An arginine on a helix of the Helicobacter chaperone ClpB sits among acidic loop residues of the starting antibody Fv, at a site that mixes basic, amide and nonpolar side chains.

Target sequence: MNYGLVMELQMIKVIFLEEQAKNAKRISQLDKAIRLCVSQEDAKGAKATRMEQAEYLKWDNLCNRMLMILNRKIRRLGEKDNG

Starting Fv: VH: QVQLPESGPRLVKPSETLSLTCSVSGESISSDDYQWTWIRQHPGKGLEWIGNINNTGRTLYSPSLKTRLTISIDTSKNQFYLRLNSATAADTAVYYCARLGPDEVDDDFADFIMDVWGQGTTVTVSS VL: DIVMTQSPLSLPVTPGEPASISCRSSQSLLLDPDNNFLDWYLQKPGQSPQLLIYLAYSRASGVPDRFSGSGSGTYFTLKISRVEAEDVGVYYCMQTLQYPYTFGQGTKVEIK

In silico complex, binder last:
């Protein structure tokens, strides 16, 4: 009987899904900012903005990995209950 | 056994759209355990990651290709797709699809690996 | 992007002898003190790439124990303790710390 644990994992999953949505929005905003810097020949601005975006790309990768781990764990707990 | 055959035209003219299909067999592409990946290998160079898509259609694209790239998924056909607009000679490559996901063995600290690859399909962009 | 640089690009080997391939990254691949997001792949002639080592040190399922990974941060090594004829092909390192995932340029291992 792992209903309480499955519920806790589902709640944690929601947190990472919300972070993933925030990351996607911020990455998109920074894409637009980079294109603007390039069009204005602002090399320093483009570099700084790419550096900021890299941190969100790293965080997005980590959020994605956490979600896949959570999905697997929830699935395996469901298999143990059925077996 | 999971298999990921790639298919599509082998010759694409410059400025046209490169379109490929990855057909997944041996498991459901609607699973939320995995992401589905496109990778290409340039002649005499090396491997380049193109992008991923998950079962809900969320995509991640290589920034260098993003403006020309669309990856899509059809869970009812168990397939995912690559479209690359405005093809140039630089897009000539062997294209692979691959499965990205947790190591099958370890529940406690899963790593993310590309453990299943297609056989690859060669696409030449030439007039 | 994180640039991955392999050395050597060509490695002729004699069966039974050890071989070593290095990979440098333009940024640290550590997420935390213990986890380096660095994988090694082998592409045998006429085949798709296959995973050898993940998280710098862990052998993938079915990979012989003559393959080992070492290094940390920005410098990594793949070692083959005793090369066999079936080990020929192109070896690639790849970082999975951040998008876009990037590969080294490859090391071609061949029997001399």
């Amino acid at each position: 009987m792992n209903y309480g644990l499955v519920m806790e994992l589902q709640m944690i999953k929601v947190i990472f899904l919300e972070e993933q949505a925030k990351n996607a929005k911020r990455i998109s905003q920074l894409d637009k900012a980079i294109r603007l810097c390039v069009s204005q020949e602002d090399a320093k601005g483009a570099k700084a903005t790419r550096m900021e975006q890299a941190e969100y790309l790293k965080w997005d990768n980590l959020c994605n990995r956490m979600l896949m781990i959570l999905n697997r764990k929830i699935r395996r707990l469901g298999e143990k209950d059925n077996g | 056994q999971v298999q990921l055959p790639e298919s599509g035209p082998r010759l694409v003219k410059p400025s046209e759209t490169l379109s490929l299909t990855c057909s997944v067999s041996g498991e459901s592409i609607s699973s939320d355990d995995y992401q589905w990946t496109w990778i290409r290998q340039h002649p005499g160079k090396g491997l380049e990651w193109i992008g991923n898509i998950n079962n809900t259609g969320r995509t991640l694209y290589s920034p260098s290709l993003k403006t020309r790239l669309t990856i899509s998924i059809d869970t009812s056909k168990n397939q995912f797709y690559l479209r690359l607009n405005s093809a140039t000679a630089a897009d000539t490559a062997v294209y692979y699809c691959a499965r990205l996901g947790p190591d099958e063995v370890d529940d406690d600290f899963a790593d993310f690996i590309m453990d299943v690859w297609g056989q690859g399909t060669t696409v030449t962009v030439s007039s | 992007d994180i640039v991955m640089t392999q050395s050597p690009l060509s490695l002729p080997v004699t069966p039974g002898e050890p071989a070593s391939i290095s990979c440098r990254s333009s940024q640290s691949l550590l997420l935390d003190p213990d986890n380096n997001f660095l994988d090694w792949y082998l592409q045998k002639p006429g085949q798709s790439p296959q995973l050898l080592i993940y998280l710098a040190y862990s052998r993938a399922s079915g990979v012989p124990d003559r393959f080992s990974g070492s290094g940390s941060g920005t410098y990594f090594t793949l070692k083959i303790s005793r090369v066999e004829a079936e080990d020929v092909g192109v070896y690639y390192c790849m970082q999975t710390l951040q998008y876009p995932y990037t590969f080294g340029q490859g090391t071609k291992v061949e029997i001399k």

All structures and binding outcomes here come from calculation, not experiment. Antibody residues are marked HC (heavy chain) or LC (light chain) and numbered sequentially along each chain. Unmarked residues, including that arginine, Arg72, belong to ClpB. Each step is compared with the parent sequence, the best design so far.

## Step 1

HC Asp33→Leu replaces a residue that touches Arg72 and pairs with Arg75, and LC Phe37→Gln removes a ring lying against Leu62 and Arg65. Predicted affinity is essentially unchanged, and the parent sequence stays. The leucine rests on Asn71 and Arg72 while the glutamine hydrogen-bonds to Arg65, perhaps offsetting the losses.

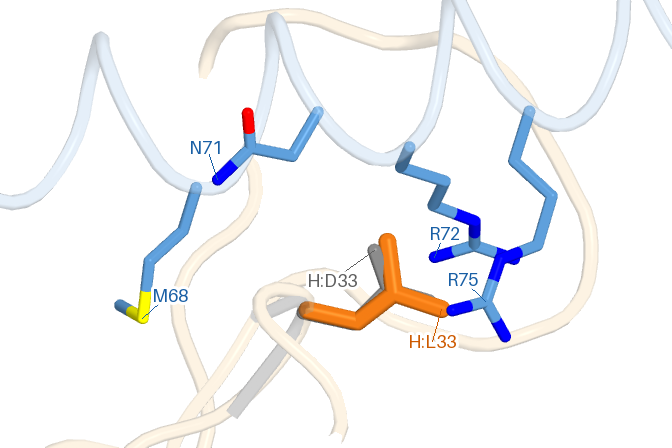
HC Asp33→Leu, old side chain in gray and new in orange, with target Met68, Asn71, Arg72 and Arg75 in blue. These views use one predicted model apiece and draw its polar contacts as dashes; some don't hold up in repeat predictions, and the text doesn't count them.

## Step 2

HC Arg58→Tyr alters a residue touching Gln20 and salt-bridged to Asp60; HC Pro102→Leu alters one resting on Arg72. Predicted affinity increases, and both mutations are kept. The tyrosine still meets Gln20, and the leucine spans Met68, Ile69 and Arg72. HC Asp108 gains a salt bridge to Lys73, though HC Glu104 loses backbone hydrogen bonds. Better nonpolar coverage may contribute, but neither mutation is tested alone.

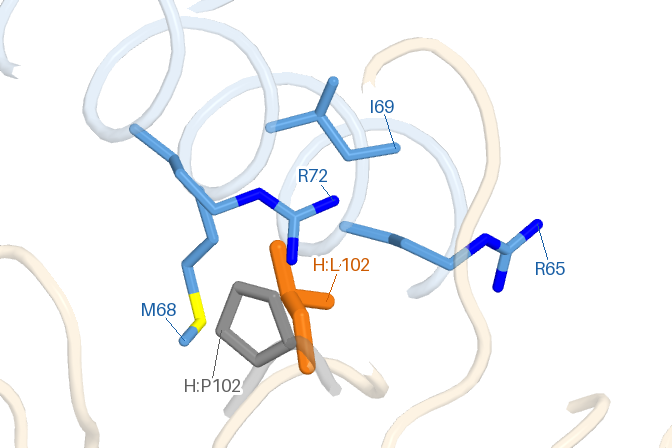
HC Pro102→Leu with target Arg65, Met68, Ile69 and Arg72.

## Step 3

HC Gln35→His changes a residue that hydrogen-bonds to Asn64 and touches Met68, while HC Leu60→Ile changes one grazing Asp60 and Asn64. The calculation favors the pair, which is carried forward. The histidine lies against Asn64 and Met68, and the isoleucine remains peripheral. The contacts offer no clear explanation.

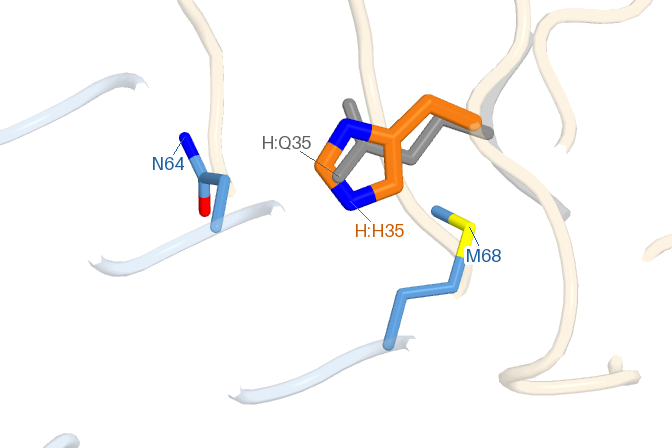
HC Gln35→His with target Asn64 and Met68.

## Step 4

HC Asp103→Glu lengthens a residue with a backbone hydrogen bond to Arg72, and LC Gln98→Tyr enlarges one against Lys58. The modelled interaction gets much weaker, so both are dropped. The tyrosine still meets Lys58, but the glutamate disengages, HC Asp106 loses its bond to Arg72, and HC Asp107 its salt bridge to Arg76. The acidic stretch of CDR-H3 may have shifted.

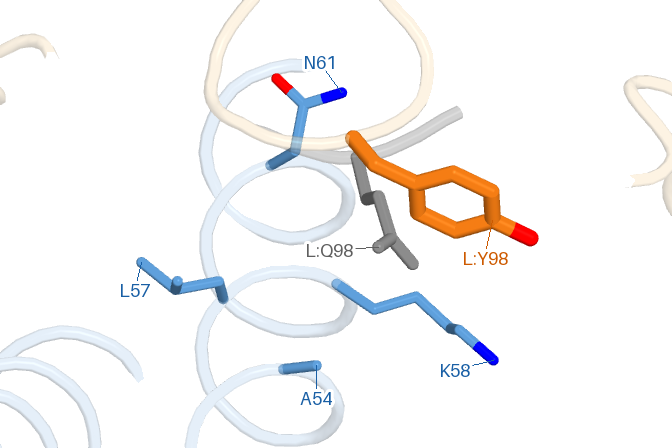
LC Gln98→Tyr with target Ala54, Leu57, Lys58 and Asn61.

## Step 5

HC His35→Asn and HC Phe112→Met replace rings that contact Asn64 and Met68, the phenylalanine also reaching Arg65. The calculation sees little difference, and neither is adopted. The asparagine hydrogen-bonds to Asn64 and the methionine covers Arg65 and Met68, apparently standing in for the rings.

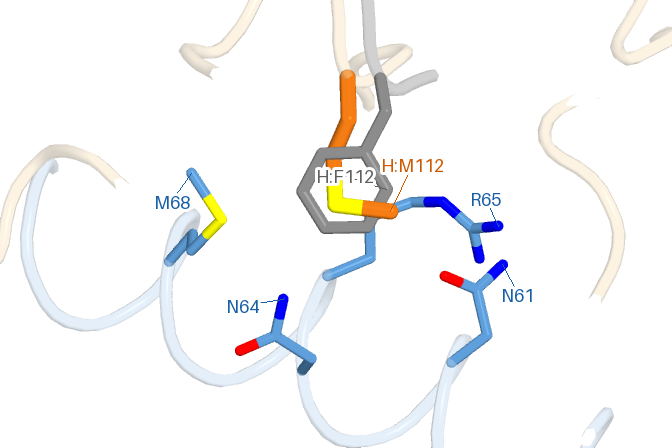
HC Phe112→Met with target Asn61, Asn64, Arg65 and Met68.

## Step 6

HC Ile60→Tyr enlarges a residue skimming Asp60 and Asn64, and HC Leu102→Phe one covering Met68, Ile69 and Arg72. Predicted affinity decreases sharply; the parent sequence stands. The phenylalanine keeps those partners and the tyrosine hydrogen-bonds to Gln20 and Asn64, but LC Tyr99 loses Leu57 and Asp60. Crowding is a possible cause.

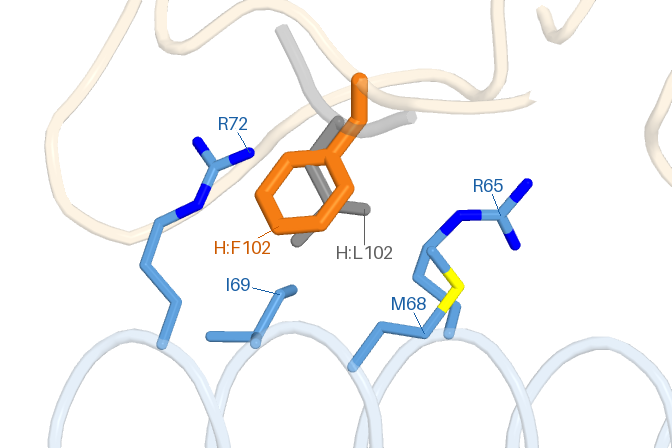
HC Leu102→Phe with target Arg65, Met68, Ile69 and Arg72.

## Step 7

HC Leu102→Phe returns, with HC Asp103→Asn at a backbone bond to Arg72 and HC Phe109→Val at a faint contact with Ile69. LC Tyr99→His also replaces a ring that covers Leu57, Asp60 and Asn61 and hydrogen-bonds to Asn64. The set is strongly disfavored by the calculation and discarded. Although the phenylalanine adds Arg65, the asparagine and valine have no stable partner and the histidine only brushes the target. These losses probably outweigh the gain.

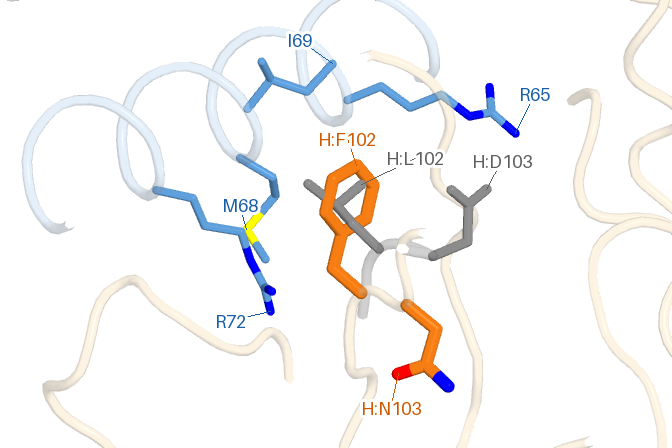
HC Leu102→Phe and HC Asp103→Asn with target Arg65, Met68, Ile69 and Arg72.

## Step 8

HC Leu100→Ile and HC Gly101→Pro change neighbors that scarcely reach Met68. Together they are expected to hurt severely and are not kept. The model cannot place the complex reliably, so new contacts are unknown. Proline may forbid a loop conformation that glycine allows.

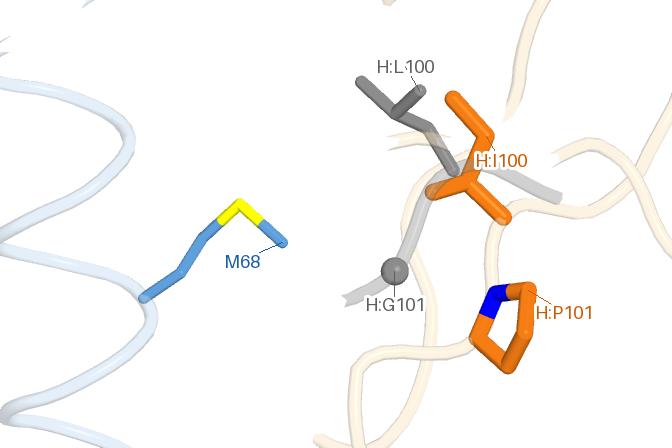
HC Gly101→Pro and HC Leu100→Ile with target Met68.

## Step 9

HC Asn54→Phe changes a residue with no stable contact, and HC Leu100→Ile one grazing Met68. HC Asp107→Glu alters a salt-bridge partner of Arg76, and LC Leu97→Ile a residue touching Lys58 and backbone-bonded to Asn61. The modelled interaction gets stronger, and all four enter the parent sequence.

The phenylalanine takes over Asn64 and Met68 from HC His35, and HC Tyr58 reaches Ala24. HC Ile100 has no lasting contact, the glutamate lacks the salt bridge, and LC Ile97 keeps only the backbone bond. The new packing plausibly helps, though no mutation is isolated. Tolerance of HC Ile100 here points to the proline in step 8.

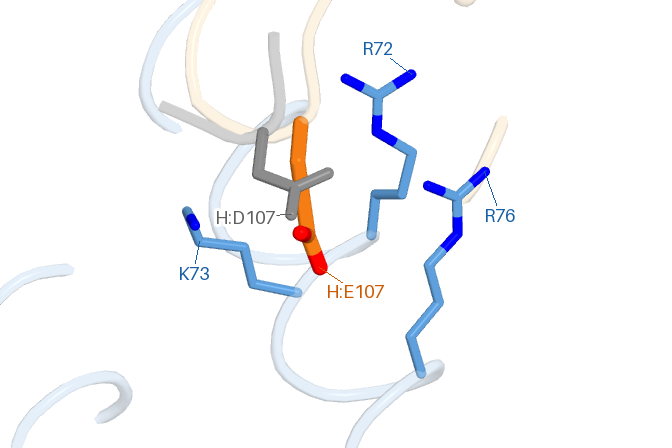
HC Asp107→Glu with target Arg72, Lys73 and Arg76.

## Step 10

HC Glu104→Arg reverses a charge paired with Arg72 and Arg76, and HC Glu107→Gln neutralizes one loosely near Ile69, Arg72 and Lys73. Predicted affinity decreases steeply, and both are rejected. Neither new residue does more than graze the target, and HC Asp106 loses its bond to Arg72. Lost salt bridges and repulsion from the basic patch are likely reasons.

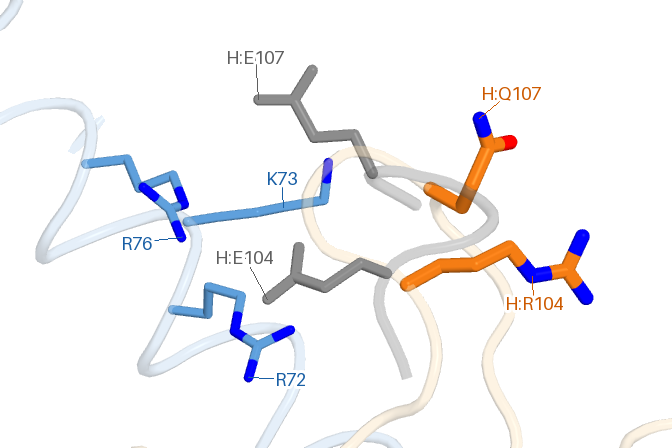
HC Glu104→Arg and HC Glu107→Gln with target Arg72, Lys73 and Arg76.

## Step 11

LC Leu31→Val shortens a residue skimming Leu62 and Arg65, while LC Tyr99→Arg removes the ring serving Leu57, Asp60, Asn61 and Asn64. The calculation heavily disfavors the pair, leaving the parent sequence in place. The valine falls out of contact. The arginine touches Leu57 and pairs with Asp60, which seemingly cannot make up for losing both asparagines.

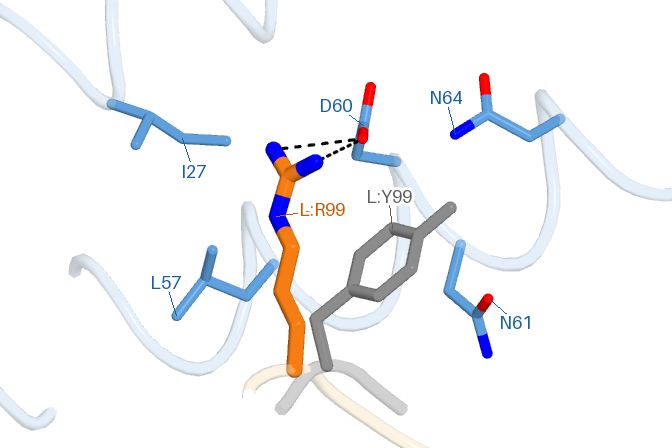
LC Tyr99→Arg with target Ile27, Leu57, Asp60, Asn61 and Asn64.

## Step 12

HC Tyr34→Leu changes a faint contact with Met68, and LC Leu31→Phe faint contacts with Leu62 and Arg65. HC Asp108→Arg replaces the partner of Lys73, and LC Tyr99→His the ring between Leu57 and Asn64. The modelled interaction gets far weaker; none is retained. The leucine stays marginal and the phenylalanine meets Leu62, but the Lys73 salt bridge disappears and the histidine holds only Asn61. Either loss could be responsible.

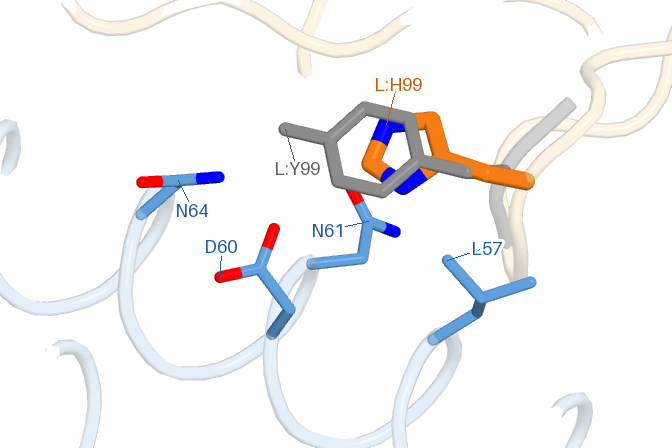
LC Tyr99→His with target Leu57, Asp60, Asn61 and Asn64.

## Step 13

HC Tyr58→Phe alters a residue touching Gln20 and Ala24 and hydrogen-bonded to Asp60. HC Glu104→Asn and HC Asp106→Glu change partners of Arg72, the first also of Arg76, and HC Phe112→Trp enlarges the ring on Asn64, Arg65 and Met68. A large decrease in predicted affinity rules them out. The tryptophan adds a hydrogen bond to Asn61, but the phenylalanine keeps only Gln20, and the other two largely release the arginines. The lost polar contacts probably dominate.

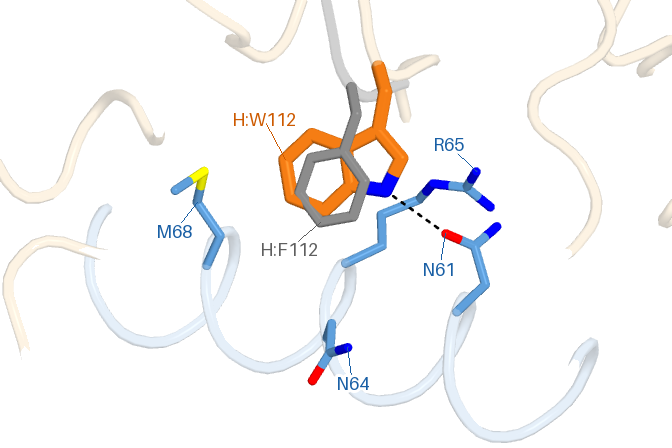
HC Phe112→Trp with target Asn61, Asn64, Arg65 and Met68.

## Step 14

HC Phe112→Met removes the ring on Asn64, Arg65 and Met68, and LC Phe37→Leu another on Arg65. The modelled interaction holds about level, and the parent sequence is retained. The methionine keeps Arg65 and Met68, while the leucine just reaches Arg65. Neither ring appears essential.

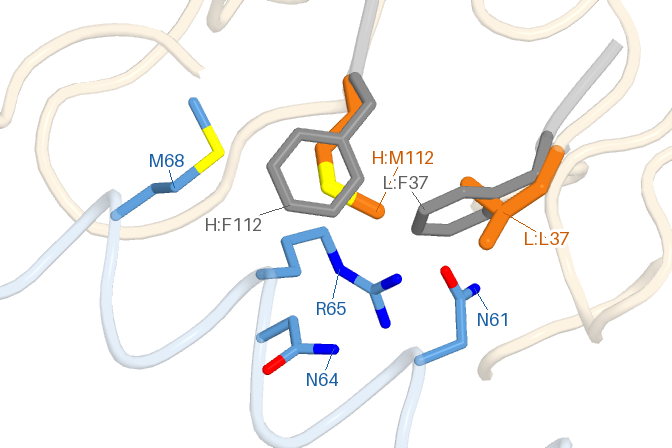
HC Phe112→Met and LC Phe37→Leu with target Asn61, Asn64, Arg65 and Met68.

## Step 15

HC Asp33→Arg reverses the charge paired with Arg75, and HC Tyr58→Arg changes the contact with Gln20, Ala24 and Asp60. HC Ala110→Asp alters a residue on Ile69, and LC Tyr99→Trp the ring bonded to Asn64. The combination is expected to hurt greatly and is set aside.

Salt bridges form from HC Arg33 to Glu79, HC Arg58 to Asp60 and HC Asp110 to Arg72. However, HC Arg33 lies near the like-charged Arg75, HC Glu104 loses its bridge to Arg72, and the tryptophan bonds to Asp60 instead of Asn64. Repulsion and displaced contacts may cost more than the new pairs supply.

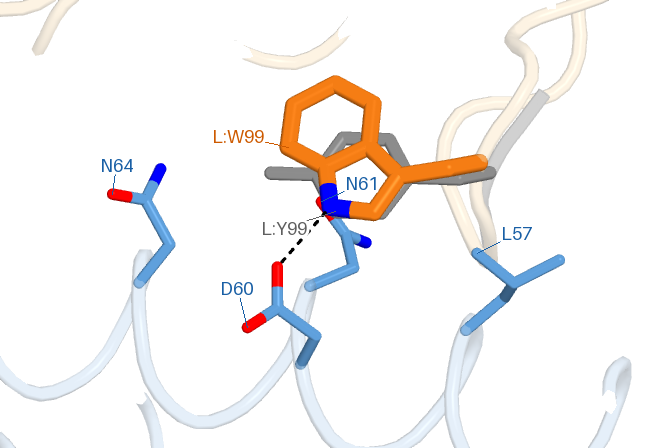
LC Tyr99→Trp with target Leu57, Asp60, Asn61 and Asn64.

## Step 16

LC Ile97→Leu reverts a residue backbone-bonded to Asn61, and LC Tyr99→Lys replaces the ring contacting Leu57, Asp60, Asn61 and Asn64. Predicted affinity decreases, and neither is kept. The backbone bond survives, and the lysine touches Leu57 and Asn61 and pairs with Asp60. The missing ring and Asn64 hydrogen bond may explain the decline.

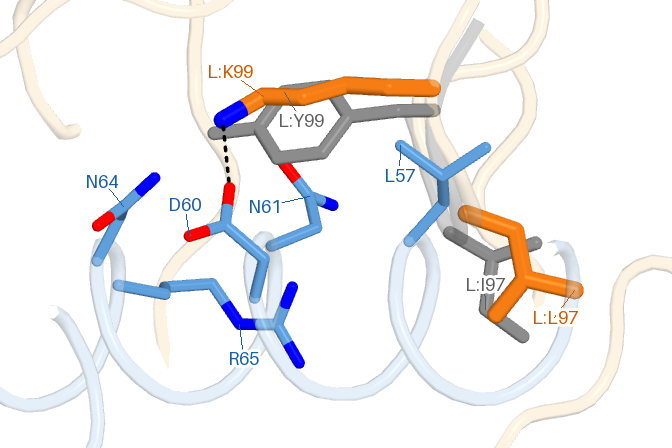
LC Tyr99→Lys and LC Ile97→Leu with target Leu57, Asp60, Asn61, Asn64 and Arg65.

## Final design

The best design is that of step 9, with a confidently modelled interface and much higher predicted affinity than the start. It carries HC Gln35→His, HC Asn54→Phe, HC Arg58→Tyr, HC Leu60→Ile, HC Leu100→Ile, HC Pro102→Leu, HC Asp107→Glu and LC Leu97→Ile.

Final Fv: VH: QVQLPESGPRLVKPSETLSLTCSVSGESISSDDYHWTWIRQHPGKGLEWIGNIFNTGYTIYSPSLKTRLTISIDTSKNQFYLRLNSATAADTAVYYCARIGLDEVDEDFADFIMDVWGQGTTVTVSS VL: DIVMTQSPLSLPVTPGEPASISCRSSQSLLLDPDNNFLDWYLQKPGQSPQLLIYLAYSRASGVPDRFSGSGSGTYFTLKISRVEAEDVGVYYCMQTIQYPYTFGQGTKVEIK

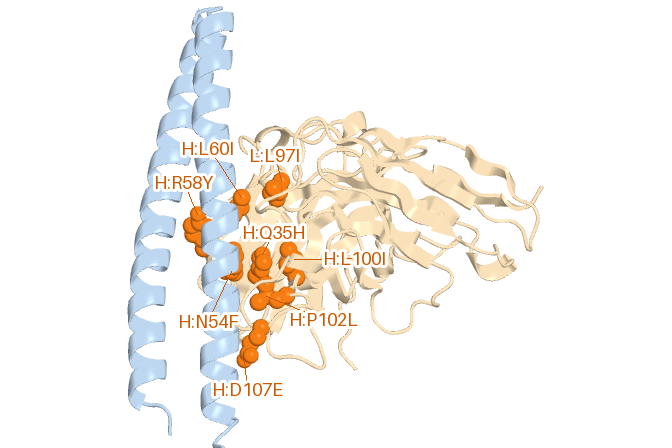
The final complex, with ClpB in pale blue, the Fv in pale orange and side chains that differ from the start as orange spheres.

The predictions favor nonpolar cover over Met68 and Ile69, provided by HC Phe54, HC Leu102 and HC Phe112, with methionine tolerated at the last. Beside it they favor acids facing the basic patch: HC Glu104 for Arg72 and Arg76, and HC Asp108 for Lys73, with HC Asp103 and HC Asp106 holding Arg72 through backbone bonds. Further along the helix they favor tyrosines that both pack and hydrogen-bond, HC Tyr58 to Asp60 and LC Tyr99 to Asn64.

Because mutations always come in groups, these preferences are inferences. Still, every design replacing LC Tyr99 is disfavored, as are those with basic residues in the acidic stretch of CDR-H3, proline at HC 101 or phenylalanine at HC 102. New salt bridges gained at the expense of established contacts bring no predicted benefit in steps 11, 15 and 16.